# Edits to a nanobody against a cyanobacterial Tox-REase-2 domain-containing protein

Target, a Tox-REase-2 domain-containing protein from Cyanophyceae: MSESIENWIKALPKRSTPTYSQRYQFQIKYCGTEEIQVKDGGEQIWADGINTQTGELLEAKFVDNPTNSPYVSGSNIPPFIRTKIVNDVENEFRRYAAVINDPNTPVESLQVIVNIQEAVPFFENLLKKYNIQGHVVVRF

Starting nanobody, numbered sequentially along the chain: EVQLVESGGGLVQTGDSLRLSCAASGSTSGIEFMAWFRQAPGKQRELVARVEDNGNINYADFAKVRFTISRDTAKQTVYLQMSSLRPEDTAVYYCAVFSEGSLYWGQGTQVTVSS

Folding the sequences together gives this model.
């Protein structure tokens, strides 16, 4: 498993776009310093990281202000903006689903890493909606 | 976090043009989109225009013909060029930025269009 994943990763594009943002610092802390463009199931997506021991793709979602975040139910955000951002994230999860559910990829699941408990239901619902094996964890 | 400062509002007459500016500062490297909203008295805040980090632009129907959004990425500044202004364009215009999983707002700039 892990050796097969490591060999698969060697051939994939990688990028690092360092910033001072809290989102990027959170991402590198829990997902690693290189994003990896994973492919197949007819899709491609830049994953924030891969756990080569477990076959988990890693996706970090940082929320600076839960009262103004579309990832938090009941937050203070205009409905048009909430809809736009939710649609973008749903497209992202659709692509993760395509890659993970392709039997020819060595990755098997998605771990979504969030910094607040209030965002957990949103991402759990997406995993369910798109039939993605995985889970949401809260990290600080 | 991102701080936003709008400028360029004022009192104008029907048919005039105005250019609004909004400068973003602070943690600007994580900005996904910048937008203009407006809020007339007694009404809800509504989208005017949005520009995404990839350059995609969206306009509300009322703005498509008369308003132009643009962005200077070097200055992290978004502009709204408003032409052929009408009394119904009277509102507080707000800059908004989506970054760090959150929406940030400026203080607003008043635009008043007299008949």
């Amino acid at each position: 498993m892990s050796e097969s994943i490591e060999n698969w990763i060697k051939a994939l594009p990688k990028r690092s776009t360092p910033t001072y943002s809290q989102r990027y610092q959170f991402q590198i802390k829990y997902c690693g310093t290189e994003e990896i463009q994973v492919k197949d199931g007819g899709e491609q997506i830049w994953a924030d990281g891969i756990n080569t021991q477990t076959g988990e793709l890693l996706e970090a979602k940082f929320v600076d202000n839960p009262t103004n975040s579309p990832y938090v139910s009941g937050s203070n955000i205009p409905p048009f903006i909430r809809t736009k951002i939710v649609n973008d994230v749903e497209n992202e999860f659709r692509r993760y689903a395509a890659v993970i559910n392709d039997p020819n990829t060595p990755v098997e699941s998605l771990q979504v890493i969030v910094n607040i408990q209030e965002a957990v239901p949103f991402f759990e619902n997406l995993l369910k909606k798109y039939n993605i094996q995985g889970h949401v964890v809260v990290r600080f | 976090e991102v701080q936003l400062v709008e400028s360029g509002g004022g009192l104008v007459q029907t048919g005039d043009s105005l250019r609004l500016s909004c400068a973003a500062s602070g943690s600007t490297s994580g900005i996904e989109f910048m937008a203009w909203f407006r809020q007339a008295p007694g009404k809800q805040r509504e989208l005017v225009a949005r520009v995404e980090d990839n350059g995609n632009i969206n306009y509300a129907d009322f703005a498509k013909v008369r308003f132009t959004i643009s962005r200077d990425t070097a200055k992290q500044t978004v502009y709204l060029q408003m032409s052929s202004l009408r009394p119904e364009d009277t509102a507080v215009y707000y800059c908004a930025v989506f970054s760090e999983g959150s929406l940030y707002w400026g203080q607003g700039t008043q635009v008043t269009v007299s008949s």

All structures and binding outcomes here came from computed predictions, not measurements.

## Round 1: S29Y and F33Y

With S29Y and F33Y in CDR1, the binder was predicted to bind worse than the starting design, which remained the reference. Y29 rested against target Y20 and S21, which serine had only grazed. However, F33 had lain against target I81, K84 and I85, and Y33 kept only I85. The added hydroxyl may have suited this largely nonpolar helix face poorly, though neither edit was tested alone.

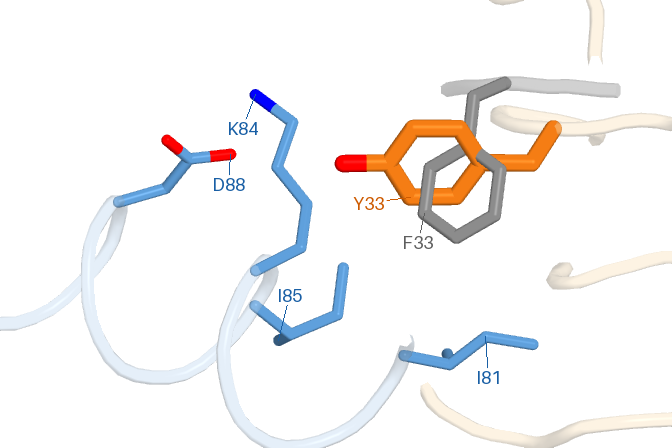
F33Y near target I81, K84, I85 and D88, with the old side chain gray, the new one orange and target residues blue. Only one of the repeated predictions is pictured each time, with dashes for its possible hydrogen bonds; the text counts only contacts that most of the models share.

## Round 2: E100V and S102N

For predicted binding, E100V with S102N in CDR3 was strongly detrimental. E100 had hydrogen-bonded to the backbone of target Q22, R23 and D64, and S102 to that of D64 and N65. The variant could not be placed reliably on the target. Valine cannot form side-chain hydrogen bonds, which offered one possible explanation.

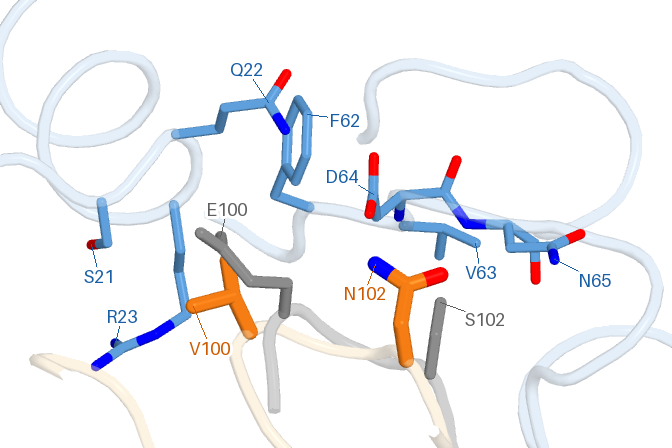
E100V and S102N laid onto the earlier pose, near target S21–R23 and F62–N65.

## Round 3: G101F

Benchmarked against the reference, the G101F variant ranked far lower for predicted binding. The backbone of G101 in CDR3 had hydrogen-bonded to target S69, whereas the variant had no dependable binding pose. A bulky, nonpolar ring probably fitted badly where the loop approached the target so closely.

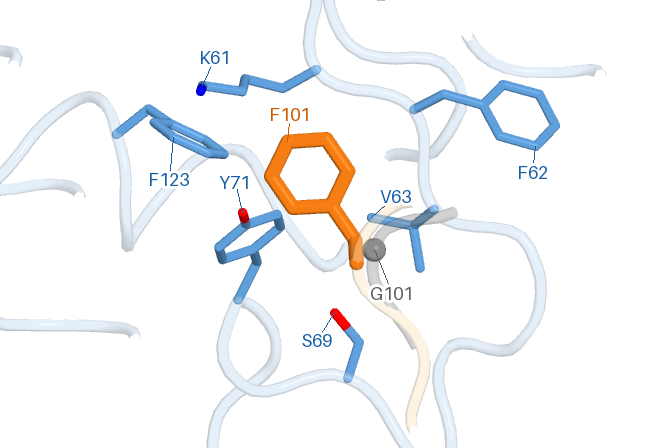
G101F laid onto the earlier pose, near target K61, F62, S69 and Y71.

## Round 4: S29R, F33Y and L103M

The verdict on S29R, F33Y and L103M was a large predicted loss. In CDR3, L103 had hydrogen-bonded through its backbone to target N68 and nestled against I77, P78 and I81. Flexible methionine may have filled that site less well, but the variant's pose was uncertain and the two CDR1 edits could also have contributed.

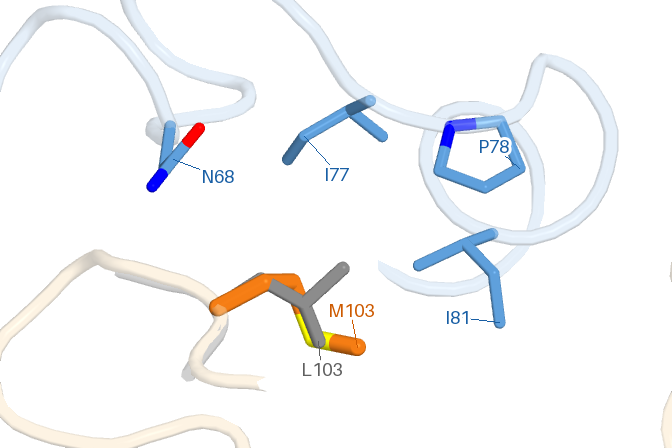
L103M near target N68, I77, P78 and I81.

## Round 5: F33H

The F33H variant was expected to bind more weakly than the reference. Histidine gave up the contacts of F33 with target I81, K84 and I85 and only brushed D88. As with tyrosine, a more polar ring appeared to be a poor partner for the isoleucines.

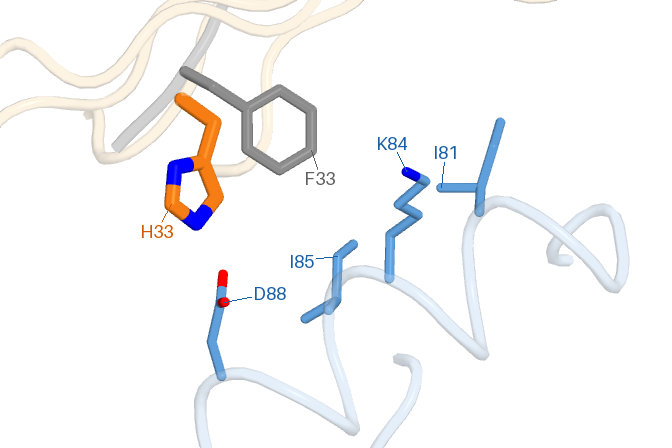
F33H near target I81, K84, I85 and D88.

## Round 6: R50N

The R50N variant showed better predicted binding and became the reference. In CDR2, R50 had pressed against target K84, putting two positive charges close together. The shorter, neutral asparagine lay against target F80 instead. Relief of charge repulsion was the likeliest reason for the gain.

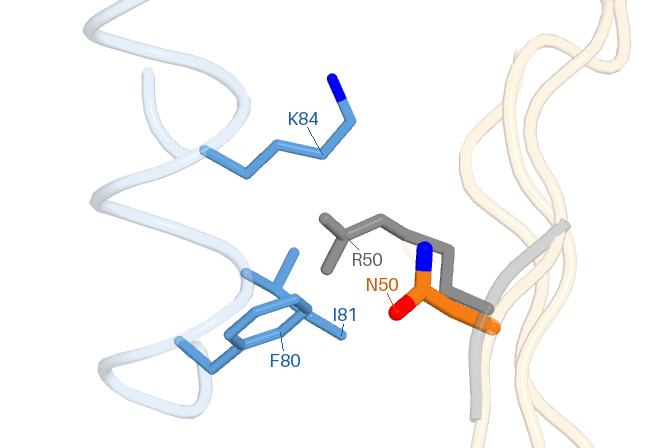
R50N near target F80, I81 and K84.

## Round 7: E52W, G101D and S102N

With E52W, G101D and S102N, the binder ended up binding far worse in the prediction. W52 in CDR2 still touched target K84 but lacked the salt bridge E52 had made. D101 formed a salt bridge with target K61 and a hydrogen bond with Y71, while N102 bonded to the backbone of F62 and D64.

Despite these new bonds, the binder shifted. Its F33 left target K84, its F37 left I81, and its E32 approached the like-charged D88. Those costs may have outweighed the CDR3 contacts, and the edits were dropped.

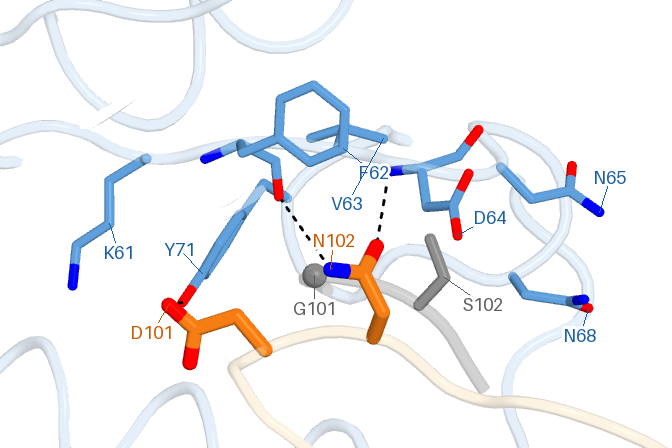
G101D and S102N near target K61–N65 and Y71.

## Round 8: N50R, F98L and E100W

The combination of N50R, F98L and E100W was highly detrimental to predicted binding and left no credible pose. It restored the arginine that had sat beside target K84, shrank the CDR3 residue covering target P70 and I85, and replaced the glutamate bonded to the backbone of target Q22 and R23. Any of these could have contributed.

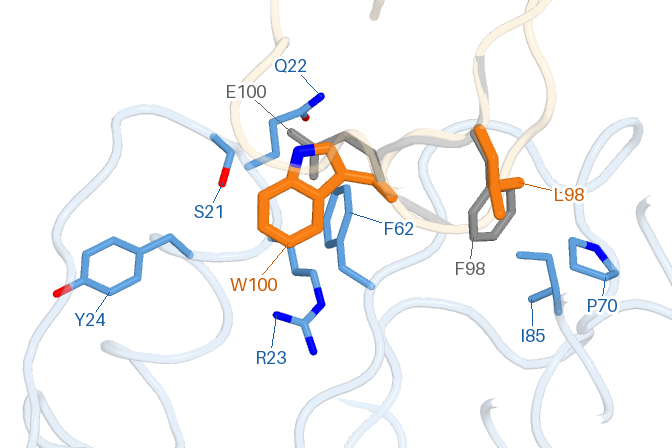
E100W and F98L laid onto the earlier pose, near target S21–Y24, P70 and I85.

## Round 9: F33L, G101D and S102N

The variant with F33L, G101D and S102N ranked above the reference for predicted binding, and all three edits were carried forward. D101 formed salt bridges with target R23 and K61 and hydrogen bonds with Y71 and the F62 backbone, a good chemical match for this basic, polar pocket. N102 bonded to the backbone of target F62 and D64, where serine had reached D64 and N65. L33 only skimmed target F80 and K84, giving up the contact of F33 with I81.

The same CDR3 pair had fared badly in round 7, so its effect apparently depended on positions 33 and 52. The smaller leucine may have let the binder settle around the new contacts.

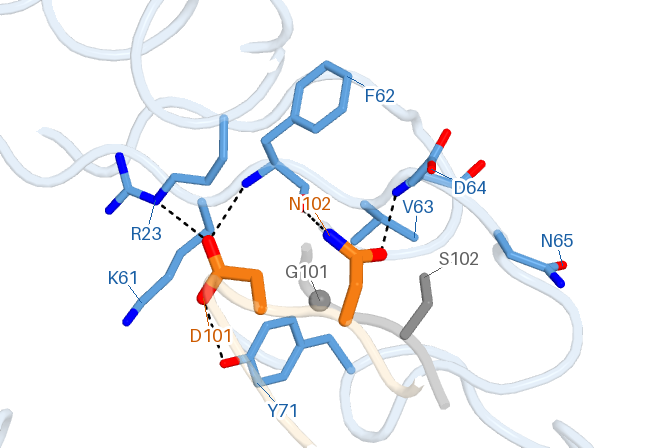
G101D and S102N near target R23, K61–N65 and Y71.

## Round 10: S29Y, L33M and N58V

The predicted verdict on S29Y, L33M and N58V was neutral, and the reference was unchanged. Y29 lay against target T17 and T19, M33 reached I81, and V58 in CDR2 met F80. The residues they replaced had made only glancing contact, yet the extra packing brought no evident benefit, a result the contacts did not explain.

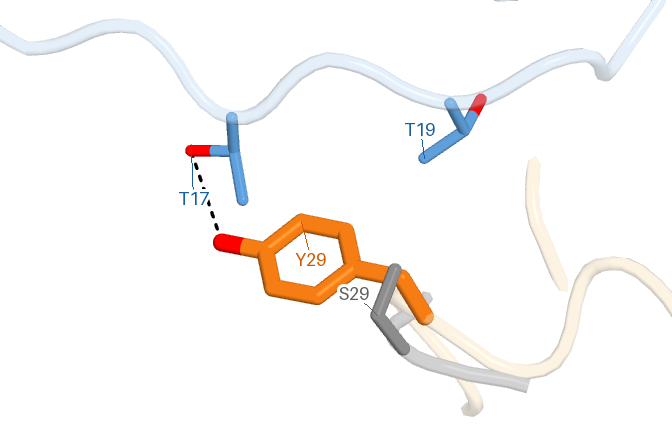
S29Y near target T17 and T19.

## Round 11: E100L and D101R

For the variant with E100L and D101R, binding was expected to be far weaker than the reference's, and no reliable pose emerged. Leucine could not reproduce the hydrogen bond from the E100 side chain to target S21. Arginine put a positive charge where D101 had paired with target R23 and K61, probably turning attraction into repulsion.

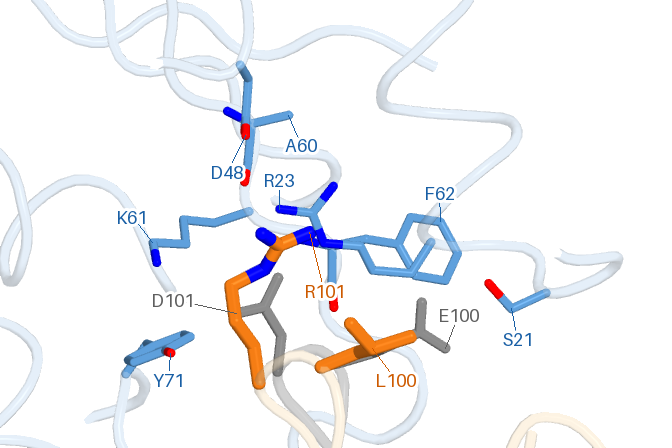
D101R and E100L laid onto the earlier pose, near target S21, R23, K61 and Y71.

## Round 12: S27G and D101L

The variant with S27G and D101L showed much poorer predicted binding, and its placement was uncertain. S27 in CDR1 had touched target S21. The greater cost was probably at binder position 101, where leucine could supply neither the salt bridges to target R23 and K61 nor the side-chain hydrogen bonds of aspartate, although the edits were not separated.

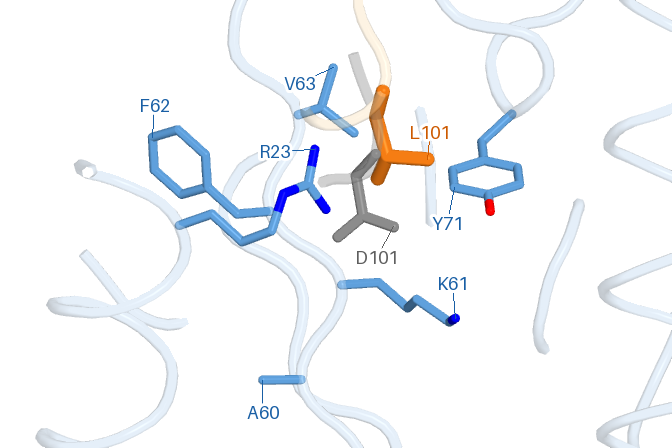
D101L near target R23, K61, F62 and Y71.

## Round 13: N102V

With N102V alone, the binder was predicted to bind far worse. N102 had hydrogen-bonded to the backbone of target F62 and D64 and lain against V63 and D64. The valine variant had no trustworthy pose, suggesting that this exposed stretch of target backbone needed a polar partner.

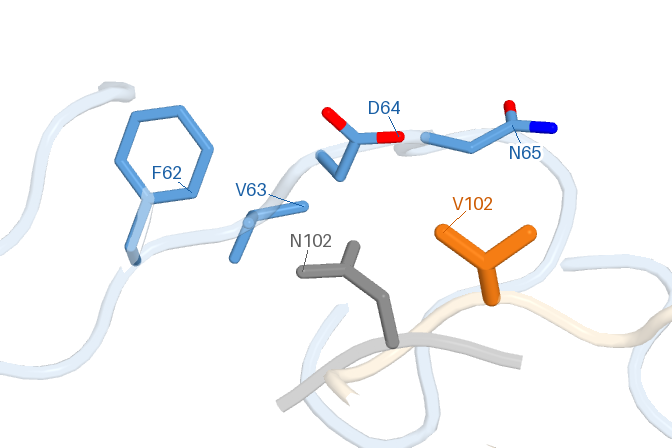
N102V near target F62, V63, D64 and N65.

## Round 14: E52W and F98V

E52W with F98V was beneficial for predicted binding, and this variant became the reference. W52 traded the salt bridge with target K84 for packing against both F80 and K84, surfaces suited to a broad aromatic ring. V98 touched target I81, whereas F98 had covered P70 and I85.

Nearby, binder L33 gained target I81 and binder F37 moved from I81 to F80. Binder D101 reached target I85 but lost its salt bridge with R23. Closer nonpolar packing on the helix plausibly explained the gain, but neither edit could be credited alone, and E52W had also been part of the loss in round 7.

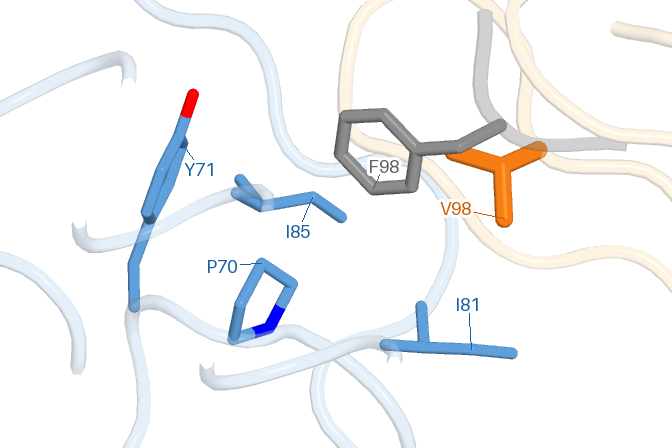
F98V near target P70, Y71, I81 and I85.

## Round 15: N102S

Against the reference, the N102S variant ranked much lower for predicted binding. Serine scarcely reached target F62 and D64, whose backbone N102 had hydrogen-bonded. Binder D101 also lost its packing on target Y71 and came near the like-charged D88. Serine had made backbone bonds in the starting design, but it appeared too short for the remodelled loop.

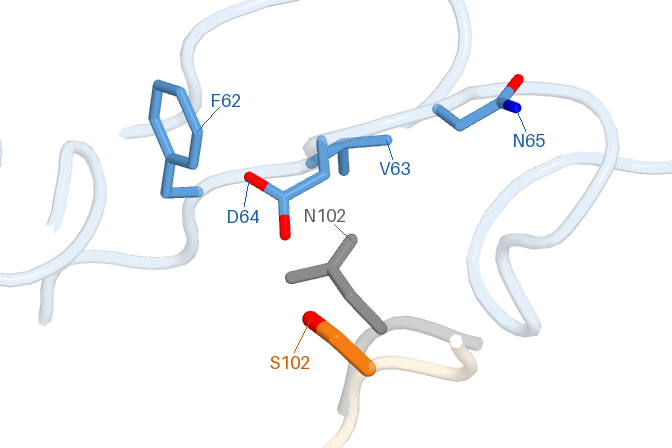
N102S near target F62, V63, D64 and N65.

## Round 16: Y104G

The verdict on Y104G in CDR3 was a large predicted loss. Y104 had both hydrogen-bonded to and rested on target D64, while glycine made no lasting contact. Binder L103 lost its bond to target N68 and binder L33 lost I81, although D101 gained a salt bridge with target K61. The tyrosine probably helped hold the loop in place as well as engaging the target directly.

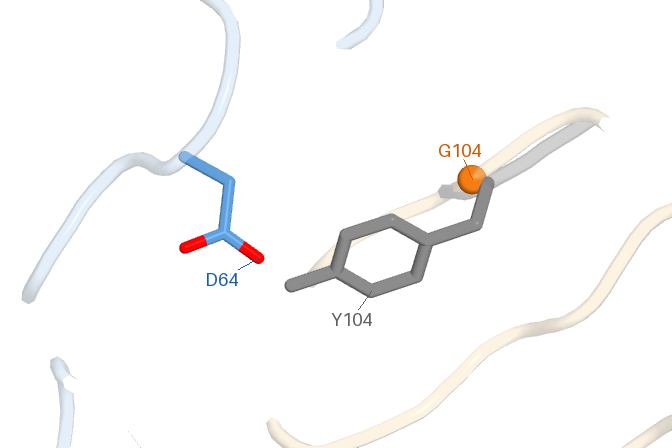
Y104G near target D64.

## Round 17: E100R and Y104F

Binding of the variant with E100R and Y104F was expected to be much weaker than the reference's. E100 had formed a salt bridge with target R23, whereas R100 lay elsewhere, in faint contact with K84, I85 and D88. F104, lacking the hydroxyl, lost target D64 and leaned on R23. Binder E1 also lost its hold on target Q22. Charge reversal and the missing hydrogen bond were both plausible causes.

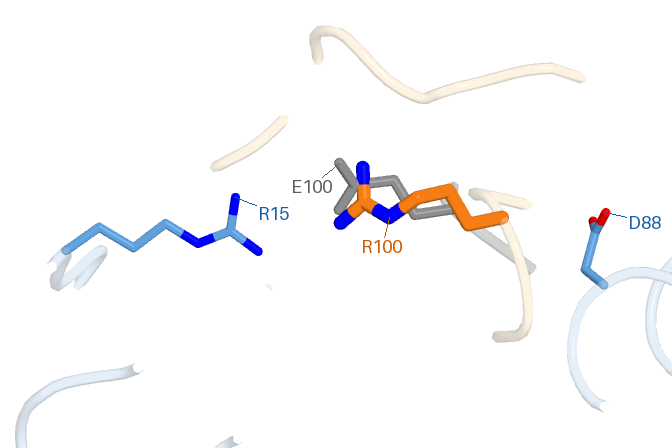
E100R near target R15 and D88, with the old binder laid onto the new pose.

## Round 18: W52I, N102P and Y104S

The variant with W52I, N102P and Y104S showed far poorer predicted binding. I52 kept no steady contact where W52 had covered target F80 and K84. P102 met target Y71 but could not donate hydrogen bonds to the F62 and D64 backbone, and S104 lost D64 and only grazed R23. The binder shifted, probably because several anchors were removed together.

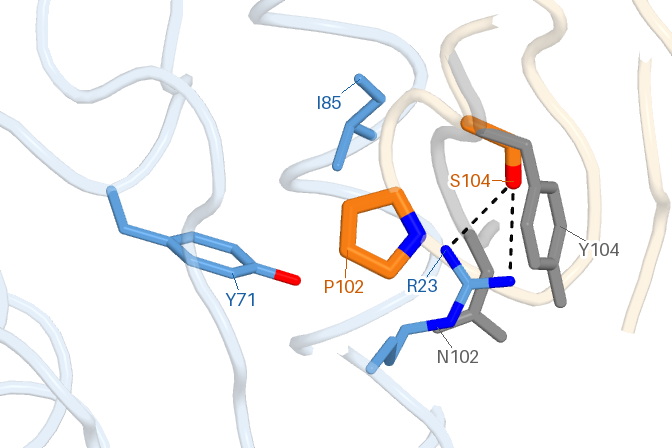
N102P and Y104S near target R23, Y71 and I85, with the old binder laid onto the new pose.

## Final design

The best design was the round 14 variant, carrying F33L, R50N, E52W, F98V, G101D and S102N. It ranked far above the start for predicted binding, and its interface was modelled with confidence.

Final sequence: EVQLVESGGGLVQTGDSLRLSCAASGSTSGIELMAWFRQAPGKQRELVANVWDNGNINYADFAKVRFTISRDTAKQTVYLQMSSLRPEDTAVYYCAVVSEDNLYWGQGTQVTVSS

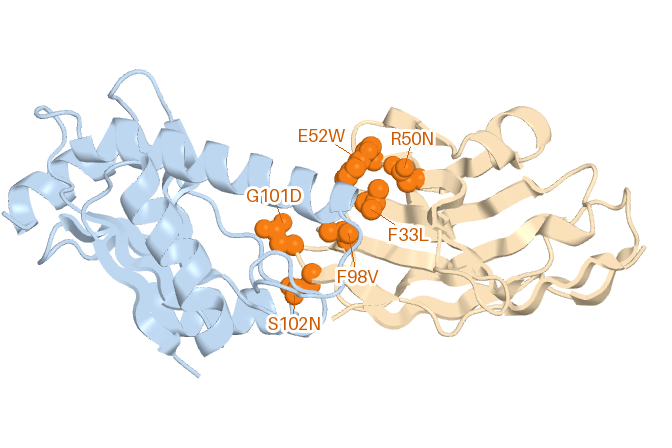
The final complex, with the target pale blue, the binder pale orange and side chains that differ from the start as orange spheres.

## What the target wants from a binder

The predictions favored polar CDR3 residues against the target's R23, F62–D64 and Y71. Binder E100 paired with target R23, D101 hydrogen-bonded to Y71, N102 bonded to the F62 and D64 backbone, and Y104 engaged D64. Single edits supported asparagine at 102 and tyrosine at 104 most directly. Every variant that replaced E100 or D101 also fared far worse, though always alongside other edits.

Against the target's P78, F80, I81 and K84, the predictions favored mostly nonpolar packing. Compact L33 and V98 of the binder met I81, W52 spanned F80 and K84, and neutral N50 touched F80. The binder's framework residues F37, L47 and W105 covered P78 and F80, with L103 beside target N68 and I77.

The predictions disfavored positive charge at binder position 50, positive or bulky nonpolar residues at 100 and 101, polar rings at 33, and loss of hydrogen-bonding reach at 102 or 104. Added contacts alone did not ensure a predicted gain, and the favored residues worked in combination, since D101, N102 and W52 had ranked poorly together while F33 and F98 were still present.